Scientist: The target is the protein-export protein SecB: MDKNRGERNIMEQKNNPKISFENYRINKLLLRDLEEGEKEGQIGISIGLNDKKNQVKLGIDITTKTRFVEIEMLGVFEFDEKTPEDEKEKFLEINGAAILYPYIRAYISTITSFNKEGNALIIPTINFQSLYEERVKKQKEKSKTNTKKTNTKAK

The starting minibinder is: DIWIYRDIFIPLDGSKDDLKVRGLTRRIDIQLDDSDDEKKIREKIKEQLKIFKKRDFPEFAGFNRDITITREGNTLIITIEADDDFDFDFDFD

Computed backbone of the complex, before any changes:
Amino acid sequence: MDKNRGERNIMEQKNNPKISFENYRINKLLLRDLEEGEKEGQIGISIGLNDKKNQVKLGIDITTKTRFVEIEMLGVFEFDEKTPEDEKEKFLEINGAAILYPYIRAYISTITSFNKEGNALIIPTINFQSLYEERVKKQKEKSKTNTKKTNTKAK
Amino acid sequence: DIWIYRDIFIPLDGSKDDLKVRGLTRRIDIQLDDSDDEKKIREKIKEQLKIFKKRDFPEFAGFNRDITITREGNTLIITIEADDDFDFDFDFD
């Protein structure tokens, strides 16, 4: 067990279960020019959680006018034994992703700065808490609509 | 290993850091081994869909859902996709 433990980021609250960022690695890293026929697109973000709820894969892929970039980073976390499963899932999806994102942002900016024809690519900041909250909000709105058989005039 | 993914798309031409979730997607990657025959694969699929229904169904409630099951080598991929996009504000500093 080596190495990347020096990047321990602790998300602690007083009197709350302890959560720590134990390890990380880059699983994928690809930078290439666009091929003929490829079109600039969107920034794709993939947040993966494992079944044991202790690891996050954060993947970013980007197609710009000139370049394709893909990176996937794995983060390993440790929770207090008493942490409920739903709290682990929420924490990984929000805080886990937010912990990994600055690394990916820095990597992308660094590797794209070597291209002679362009400026370094700087992906935007992302508020993973806001992303999660909006999803939960829409989920609750849909569930209430579906469970009311006497819904009056909906929109 | 079982991995559950959420895919999020940010338009390159979005101003003010707009963030759009293109559909609501859950992808489950299941690593198979050489001893997994068709019966075991079906059982693994059923188990994951049951877990999805119990734990994740409220997230997908109110959407029409498409479930796609594909296999790439020894990885079984279950994709559950809702047909609505989400728009929401994105914080930028």

Colleague: Every structure and change in binding here comes from a computational model, not a measurement.

Scientist: Would you expect the binder swaps W3L/P11Y to loosen its hold on SecB?

Colleague: Yes, the predicted hold loosens. Binder W3 lies across the target's G48, L49, N50, Q55, V56, K57 and L74, while P11 only grazes target Q42. Leucine probably covers that broad patch poorly, but the variant can't be placed reliably, and either swap could be responsible.

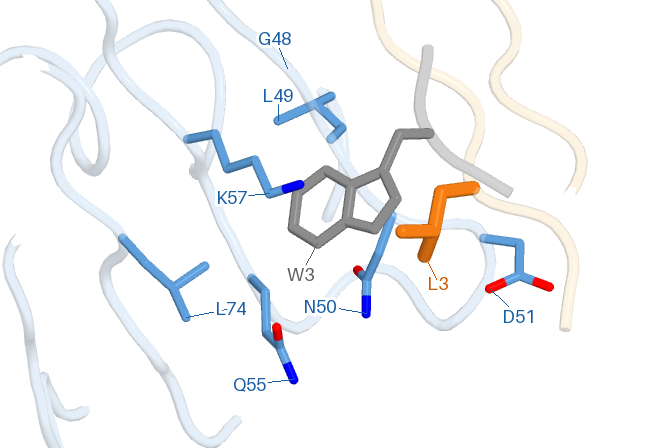
W3L, laid onto the earlier pose, near target G48, N50 and K57, with the old side chain gray, the new one orange and target residues blue. Throughout, dashed lines are the polar contacts of just the one model drawn; the discussion ignores those that don't recur across predictions.

Scientist: Would R6K/E59D destabilise the complex?

Colleague: No, predicted stability stays about the same. Binder K6 keeps arginine's backbone hydrogen bond to target I47 and its salt bridge to E93. The shorter D59 loses glutamate's bridge to target R135, which suggests that bridge adds little. The starting design remains the baseline.

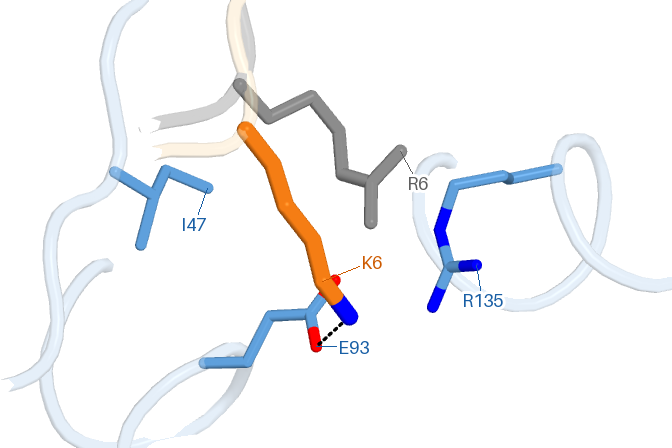
R6K beside target I47, E93 and R135.

Scientist: True or false: W3F/I10F changes binding very little.

Colleague: False; predicted binding deteriorates. Phenylalanine is smaller than binder W3 but bulkier than I10, which rests against target I45. Lost coverage or crowding could explain it, though there is no trustworthy pose to check.

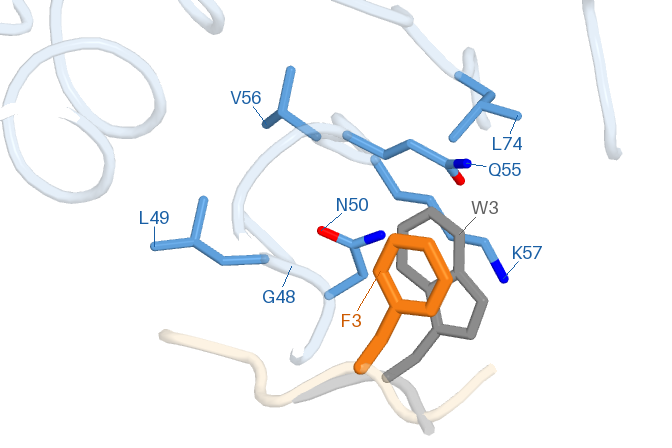
W3F with target G48, N50, K57 and L74.

Scientist: Does R6Y/L12I/D91G/D93L weaken the hold?

Colleague: No, the modelled hold is essentially unchanged, so the baseline stays. In a shifted pose, binder Y6 lies against target E93 and R135, giving up a salt bridge but also a repulsion. Binder I12 adds a backbone bond to target G41, and both tail positions still just skim target T125.

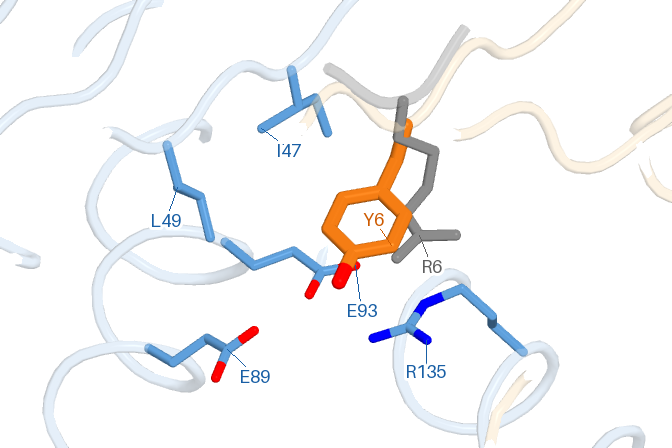
R6Y with target I47, E93 and R135.

Scientist: Would you expect P11E/E59K to destabilise the complex?

Colleague: No, it is predicted to be stabilised, and this becomes the baseline. Binder K59 gives up the bridge to target R135, and both new side chains hardly reach SecB, so their contacts don't explain the gain. The pose shifts, bringing binder Y5 against target I47 and binder F60 against target Q139, which may help.

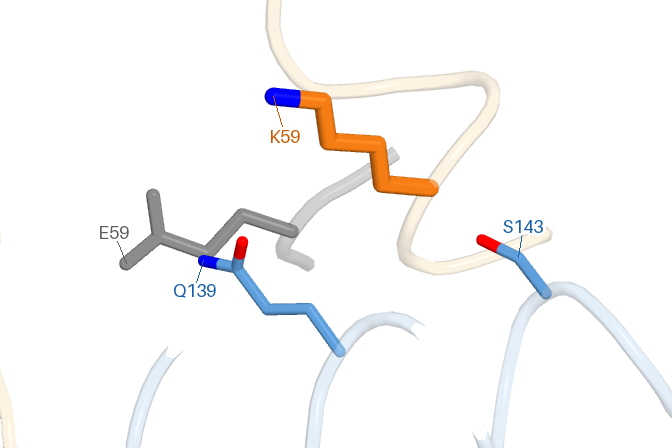
E59K near target Q139 and S143, with the old binder laid onto the new pose.

Scientist: True or false: Y5T/I10L/L12E/A61S makes little difference against this baseline.

Colleague: False; computed binding gets worse. Binder T5 loses tyrosine's contacts with target I47 and K57, including a hydrogen bond. Binder E12 keeps its backbone bond but no longer nestles against target G41 and I43, a nonpolar spot that probably suits a charge poorly. Binder L10 adds contact with target I43, and S61 is peripheral.

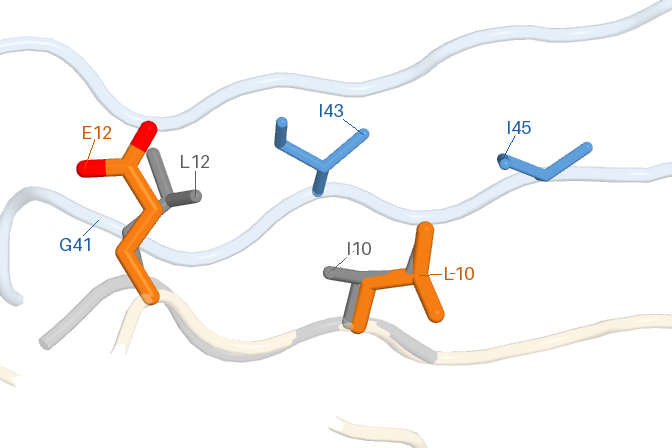
I10L/L12E beside target G41, I43 and I45.

Scientist: Would W3K/I4L/L19Y/L24Q loosen the grip?

Colleague: Yes, the predicted grip loosens, and the binder docks differently. Its K3 finds no lasting partner, L4 loses the backbone bond to target L49, and Q24 moves from target R135 to S46. Binder Y19 takes over most of the patch W3 covered, hinting that this surface favors a large ring.

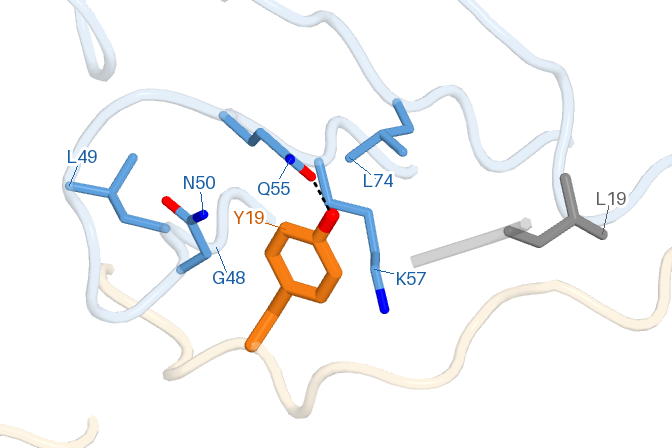
L19Y with target G48, N50, Q55 and K57, with the old binder laid onto the new pose.

Scientist: Is I2A/K59E/F88Y/D91I destabilising?

Colleague: Yes, severely so in the prediction, with no dependable pose. Alanine removes most of the side chain that binder I2 rests on target D51, and position 59 turns acidic again. Binder positions 88 and 91 have no stable contact beforehand. The loss can't be pinned on any one swap.

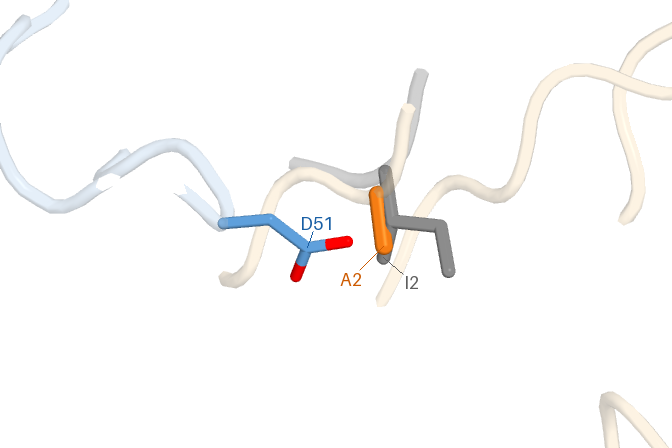
I2A next to target D51.

Scientist: True or false: R6L/D91S leaves binding much as it is.

Colleague: False; predicted binding improves, making this the baseline. Binder L6 keeps the backbone bond to target I47 and leans on R135, trading away the E93 salt bridge but ending the repulsion between two arginines. That relief may help, yet tyrosine offers it too without a net gain in its round. Leucine's shape, the shifted pose or binder S91, which brushes target T125, could also matter.

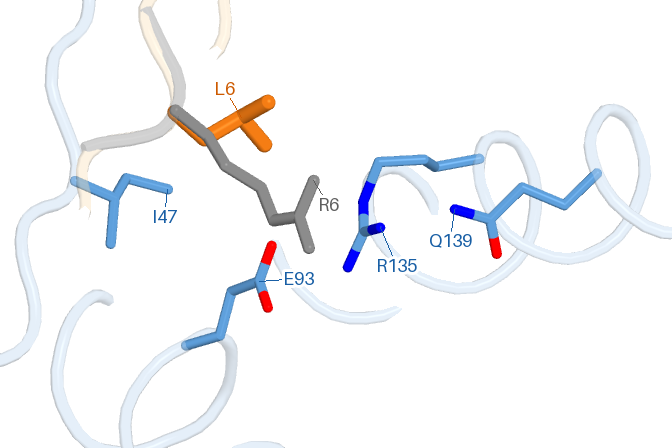
R6L with target I47, E93 and R135.

Scientist: Would you expect I8L/G23Q/P58E/D93Y to loosen the hold?

Colleague: No, the computed hold hardly changes, and we keep the baseline. Binder L8 retains the backbone bond to target I45 and touches both I45 and L131, so leucine seems tolerated. Binder Y93 settles on target T125, E58 draws back from target Q139, and Q23 stays out of the interface.

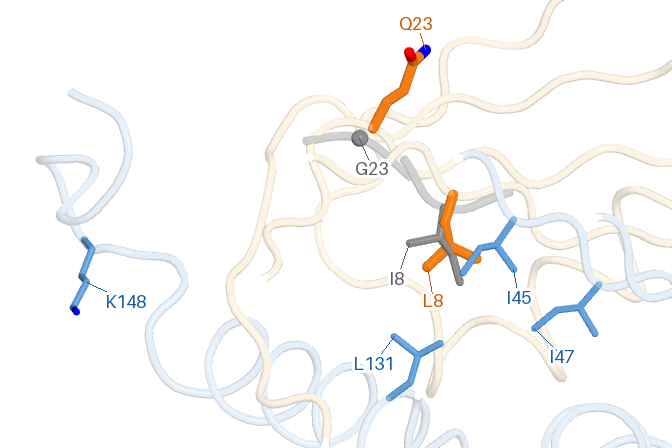
I8L/G23Q with target I45, I47, L131 and K148.

Scientist: Would P58G/K59V destabilise the complex?

Colleague: No, the model predicts a more stable complex, and both swaps carry forward. Binder K59 lies against target Q139, whereas V59, in a shifted pose, tucks among target E89, K90, E93 and Y132 and makes a backbone hydrogen bond to R135. Charged side chains have nonpolar stems, which together with the tyrosine ring can cradle valine. Replacing rigid proline with glycine may let the binder's loop get there.

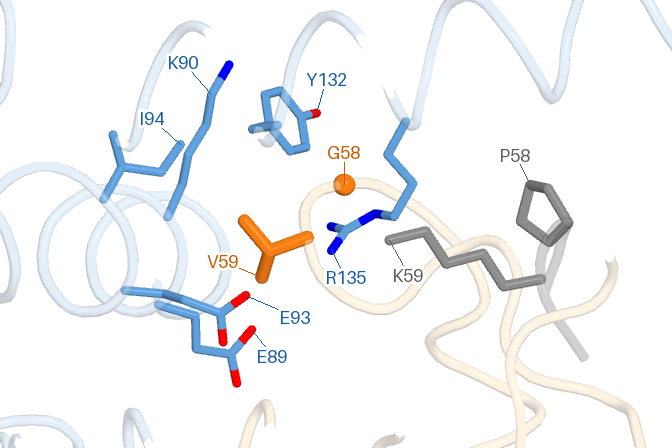
P58G/K59V with target E89, K90, E93 and Y132, with the old binder laid onto the new pose.

Scientist: True or false: W3E/Y5S has little effect.

Colleague: False; predicted binding deteriorates sharply, and no reliable pose emerges. Binder W3 and Y5 together cover the target's strand from I47 to N50, plus neighbouring K57. Target G48 has no side chain, leaving room for flat rings that glutamate and serine probably can't fill.

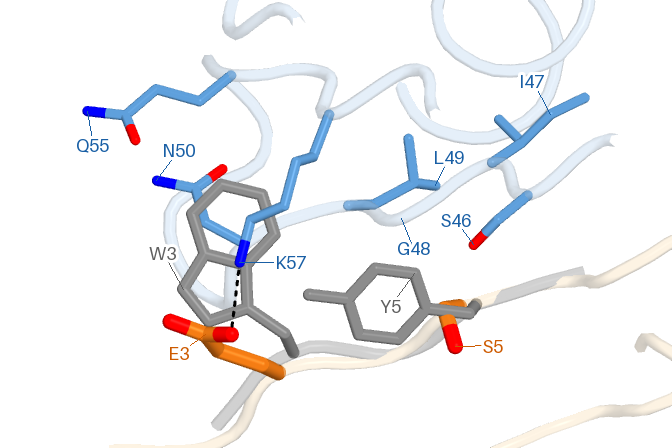
W3E/Y5S with target I47, G48, N50 and K57.

Scientist: Does I10G/V59I/L76A/F90M slacken the hold?

Colleague: No, the predicted hold tightens, so this is now the baseline. Binder I59 keeps valine's partners and may fill the pocket better, while M90 adds target S130 to its L131 contact. Binder G10 loses side-chain contact with target I43 and I45 but keeps the backbone bond, and A76 is outside the interface. No swap can claim the gain alone.

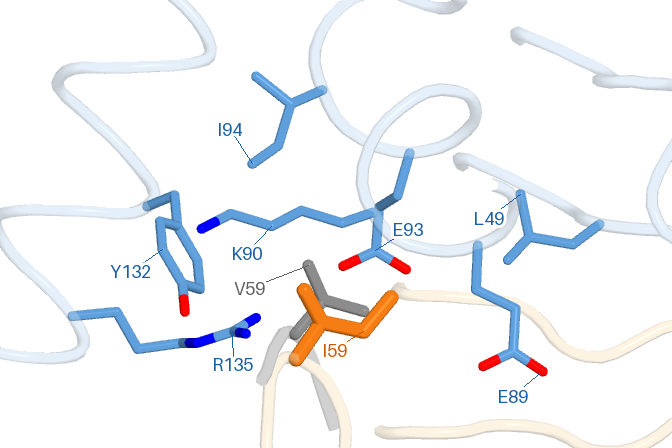
V59I among target E89, K90, E93 and Y132.

Scientist: Would you expect G58L/D84L/F86Y/D87K to make the complex less stable?

Colleague: Yes, it is predicted to be less stable. Binder L84 loses aspartate's contact with target K142, Y86 moves from target R135 to E134, and K87 has no steady partner. Binder L58 gains a backbone bond to target Q139, but elsewhere binder R27 loses its hydrogen bond to target S46. Several small losses may add up.

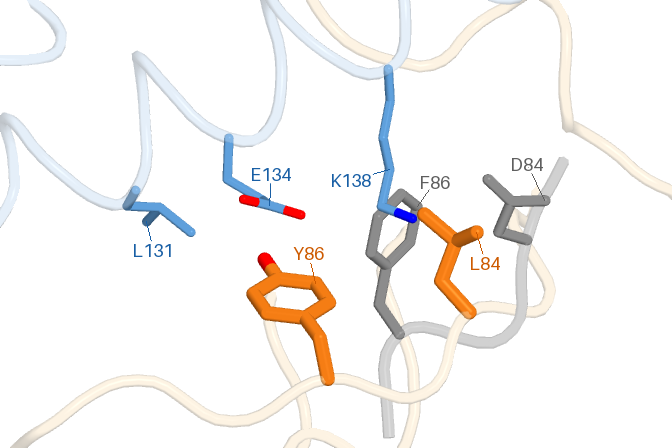
D84L/F86Y with target L131, E134 and K138, with the old binder laid onto the new pose.

Scientist: True or false: I8K/I59Q barely alters binding.

Colleague: False; modelled binding falls steeply. Binder K8 keeps its backbone bond but loses the nonpolar contact with target I45 and L131. Binder Q59 leaves the pocket by target Y132 altogether, and the pose shifts. Two hydrophobic anchors turn polar at once, which plausibly explains the size of the drop.

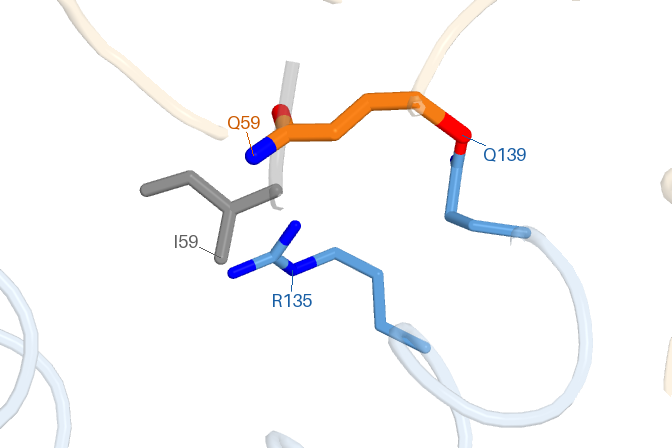
I59Q near target R135 and Q139, with the old binder laid onto the new pose.

Scientist: Would L12I/I59K loosen the hold?

Colleague: Yes, the computed hold weakens. Binder I12 adds contacts with target G41 and I62, but K59 loses all of isoleucine's partners, and its neighbour F60 comes off target E89. The emptied pocket looks the likelier cause.

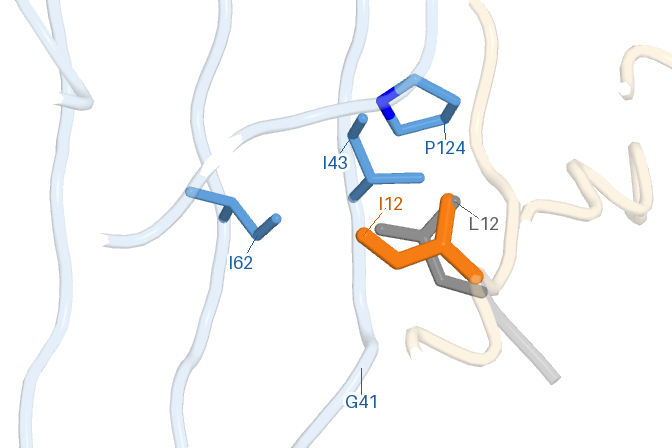
L12I with target G41, I43, I62 and P124.

Scientist: Does L6I/F60E/A61I/F92M destabilise the complex?

Colleague: Yes, predicted stability drops. Binder E60 loses phenylalanine's contact with target E89, perhaps repelled by the like charge. Binder I6 keeps leucine's contacts and adds target R135, M92 moves toward target P124, and I61 touches nothing consistently. Binder R26 also loses its salt bridge to target E93, so the cause may be shared.

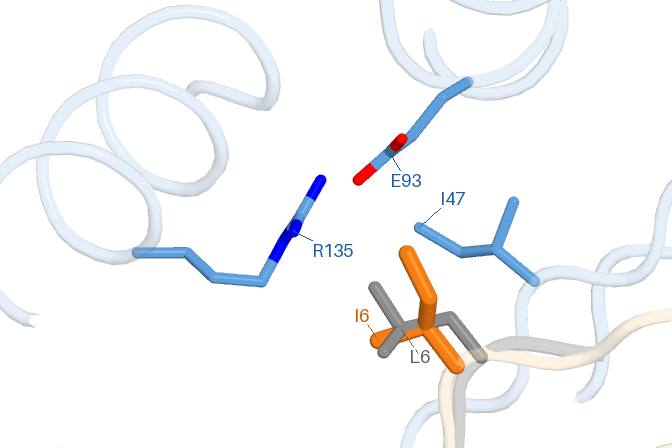
L6I beside target I47, E93 and R135.

Scientist: True or false: L19I/I59K changes binding very little.

Colleague: False; predicted binding worsens. Binder I19 gains contact with target I43, P124 and I126, and this time K59 forms a salt bridge with target E93 while touching Y132 and R135. Still, binder positions 59 and 60 both lose target E89. Lysine features in an earlier gain when it replaces glutamate, but it seems a poor substitute for isoleucine seated in the pocket.

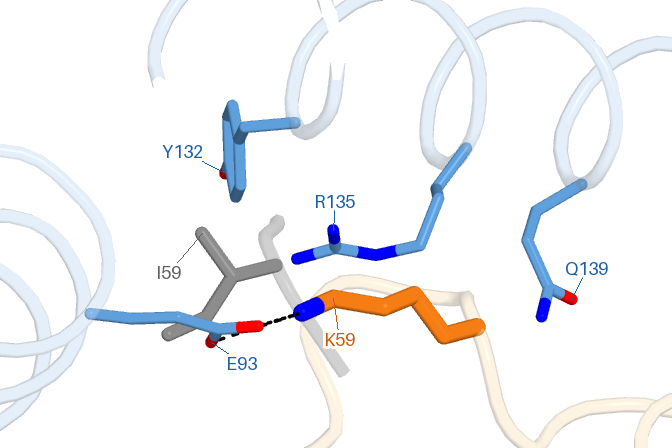
I59K with target E93, Y132, R135 and Q139, with the old binder laid onto the new pose.

Scientist: Which design is best overall?

Colleague: The one carrying R6L/I10G/P11E/P58G/E59I/L76A/F90M/D91S relative to the start. It is predicted to bind far better, with a confidently modelled interface: DIWIYLDIFGELDGSKDDLKVRGLTRRIDIQLDDSDDEKKIREKIKEQLKIFKKRDFGIFAGFNRDITITREGNTAIITIEADDDFDFDMSFD

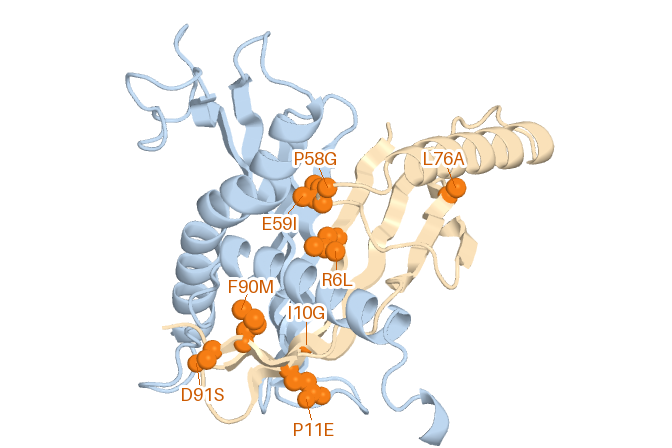
The whole final complex, with the target pale blue, the binder pale orange and side chains that differ from the start as orange spheres.

Scientist: So what does SecB want from a binder?

Colleague: The predictions favor strand pairing, with binder positions 2, 4, 6, 8, 10 and 12 making backbone hydrogen bonds along the target from D51 to G41. They favor large aromatics at binder 3 and 5 over target G48, leucine at 6 near target E93, and aliphatic side chains at 8 and 12 against target I45, L131 and I43. Binder position 10 can manage with glycine.

The other anchor is a branched hydrophobic residue at binder 59, among target E89, K90, E93 and Y132, flanked by flexible G58 and aromatic F60. Nonpolar binder residues 88, 90 and 92 add cover from target T125 to E134.

Because the swaps come in groups, each preference is an inference. Even so, the predictions argue against shrinking the rings at binder 3 and 5, putting charges at 8, 12 or 60, or trading the hydrophobic fit at 59 for a polar side chain, even one that makes a salt bridge.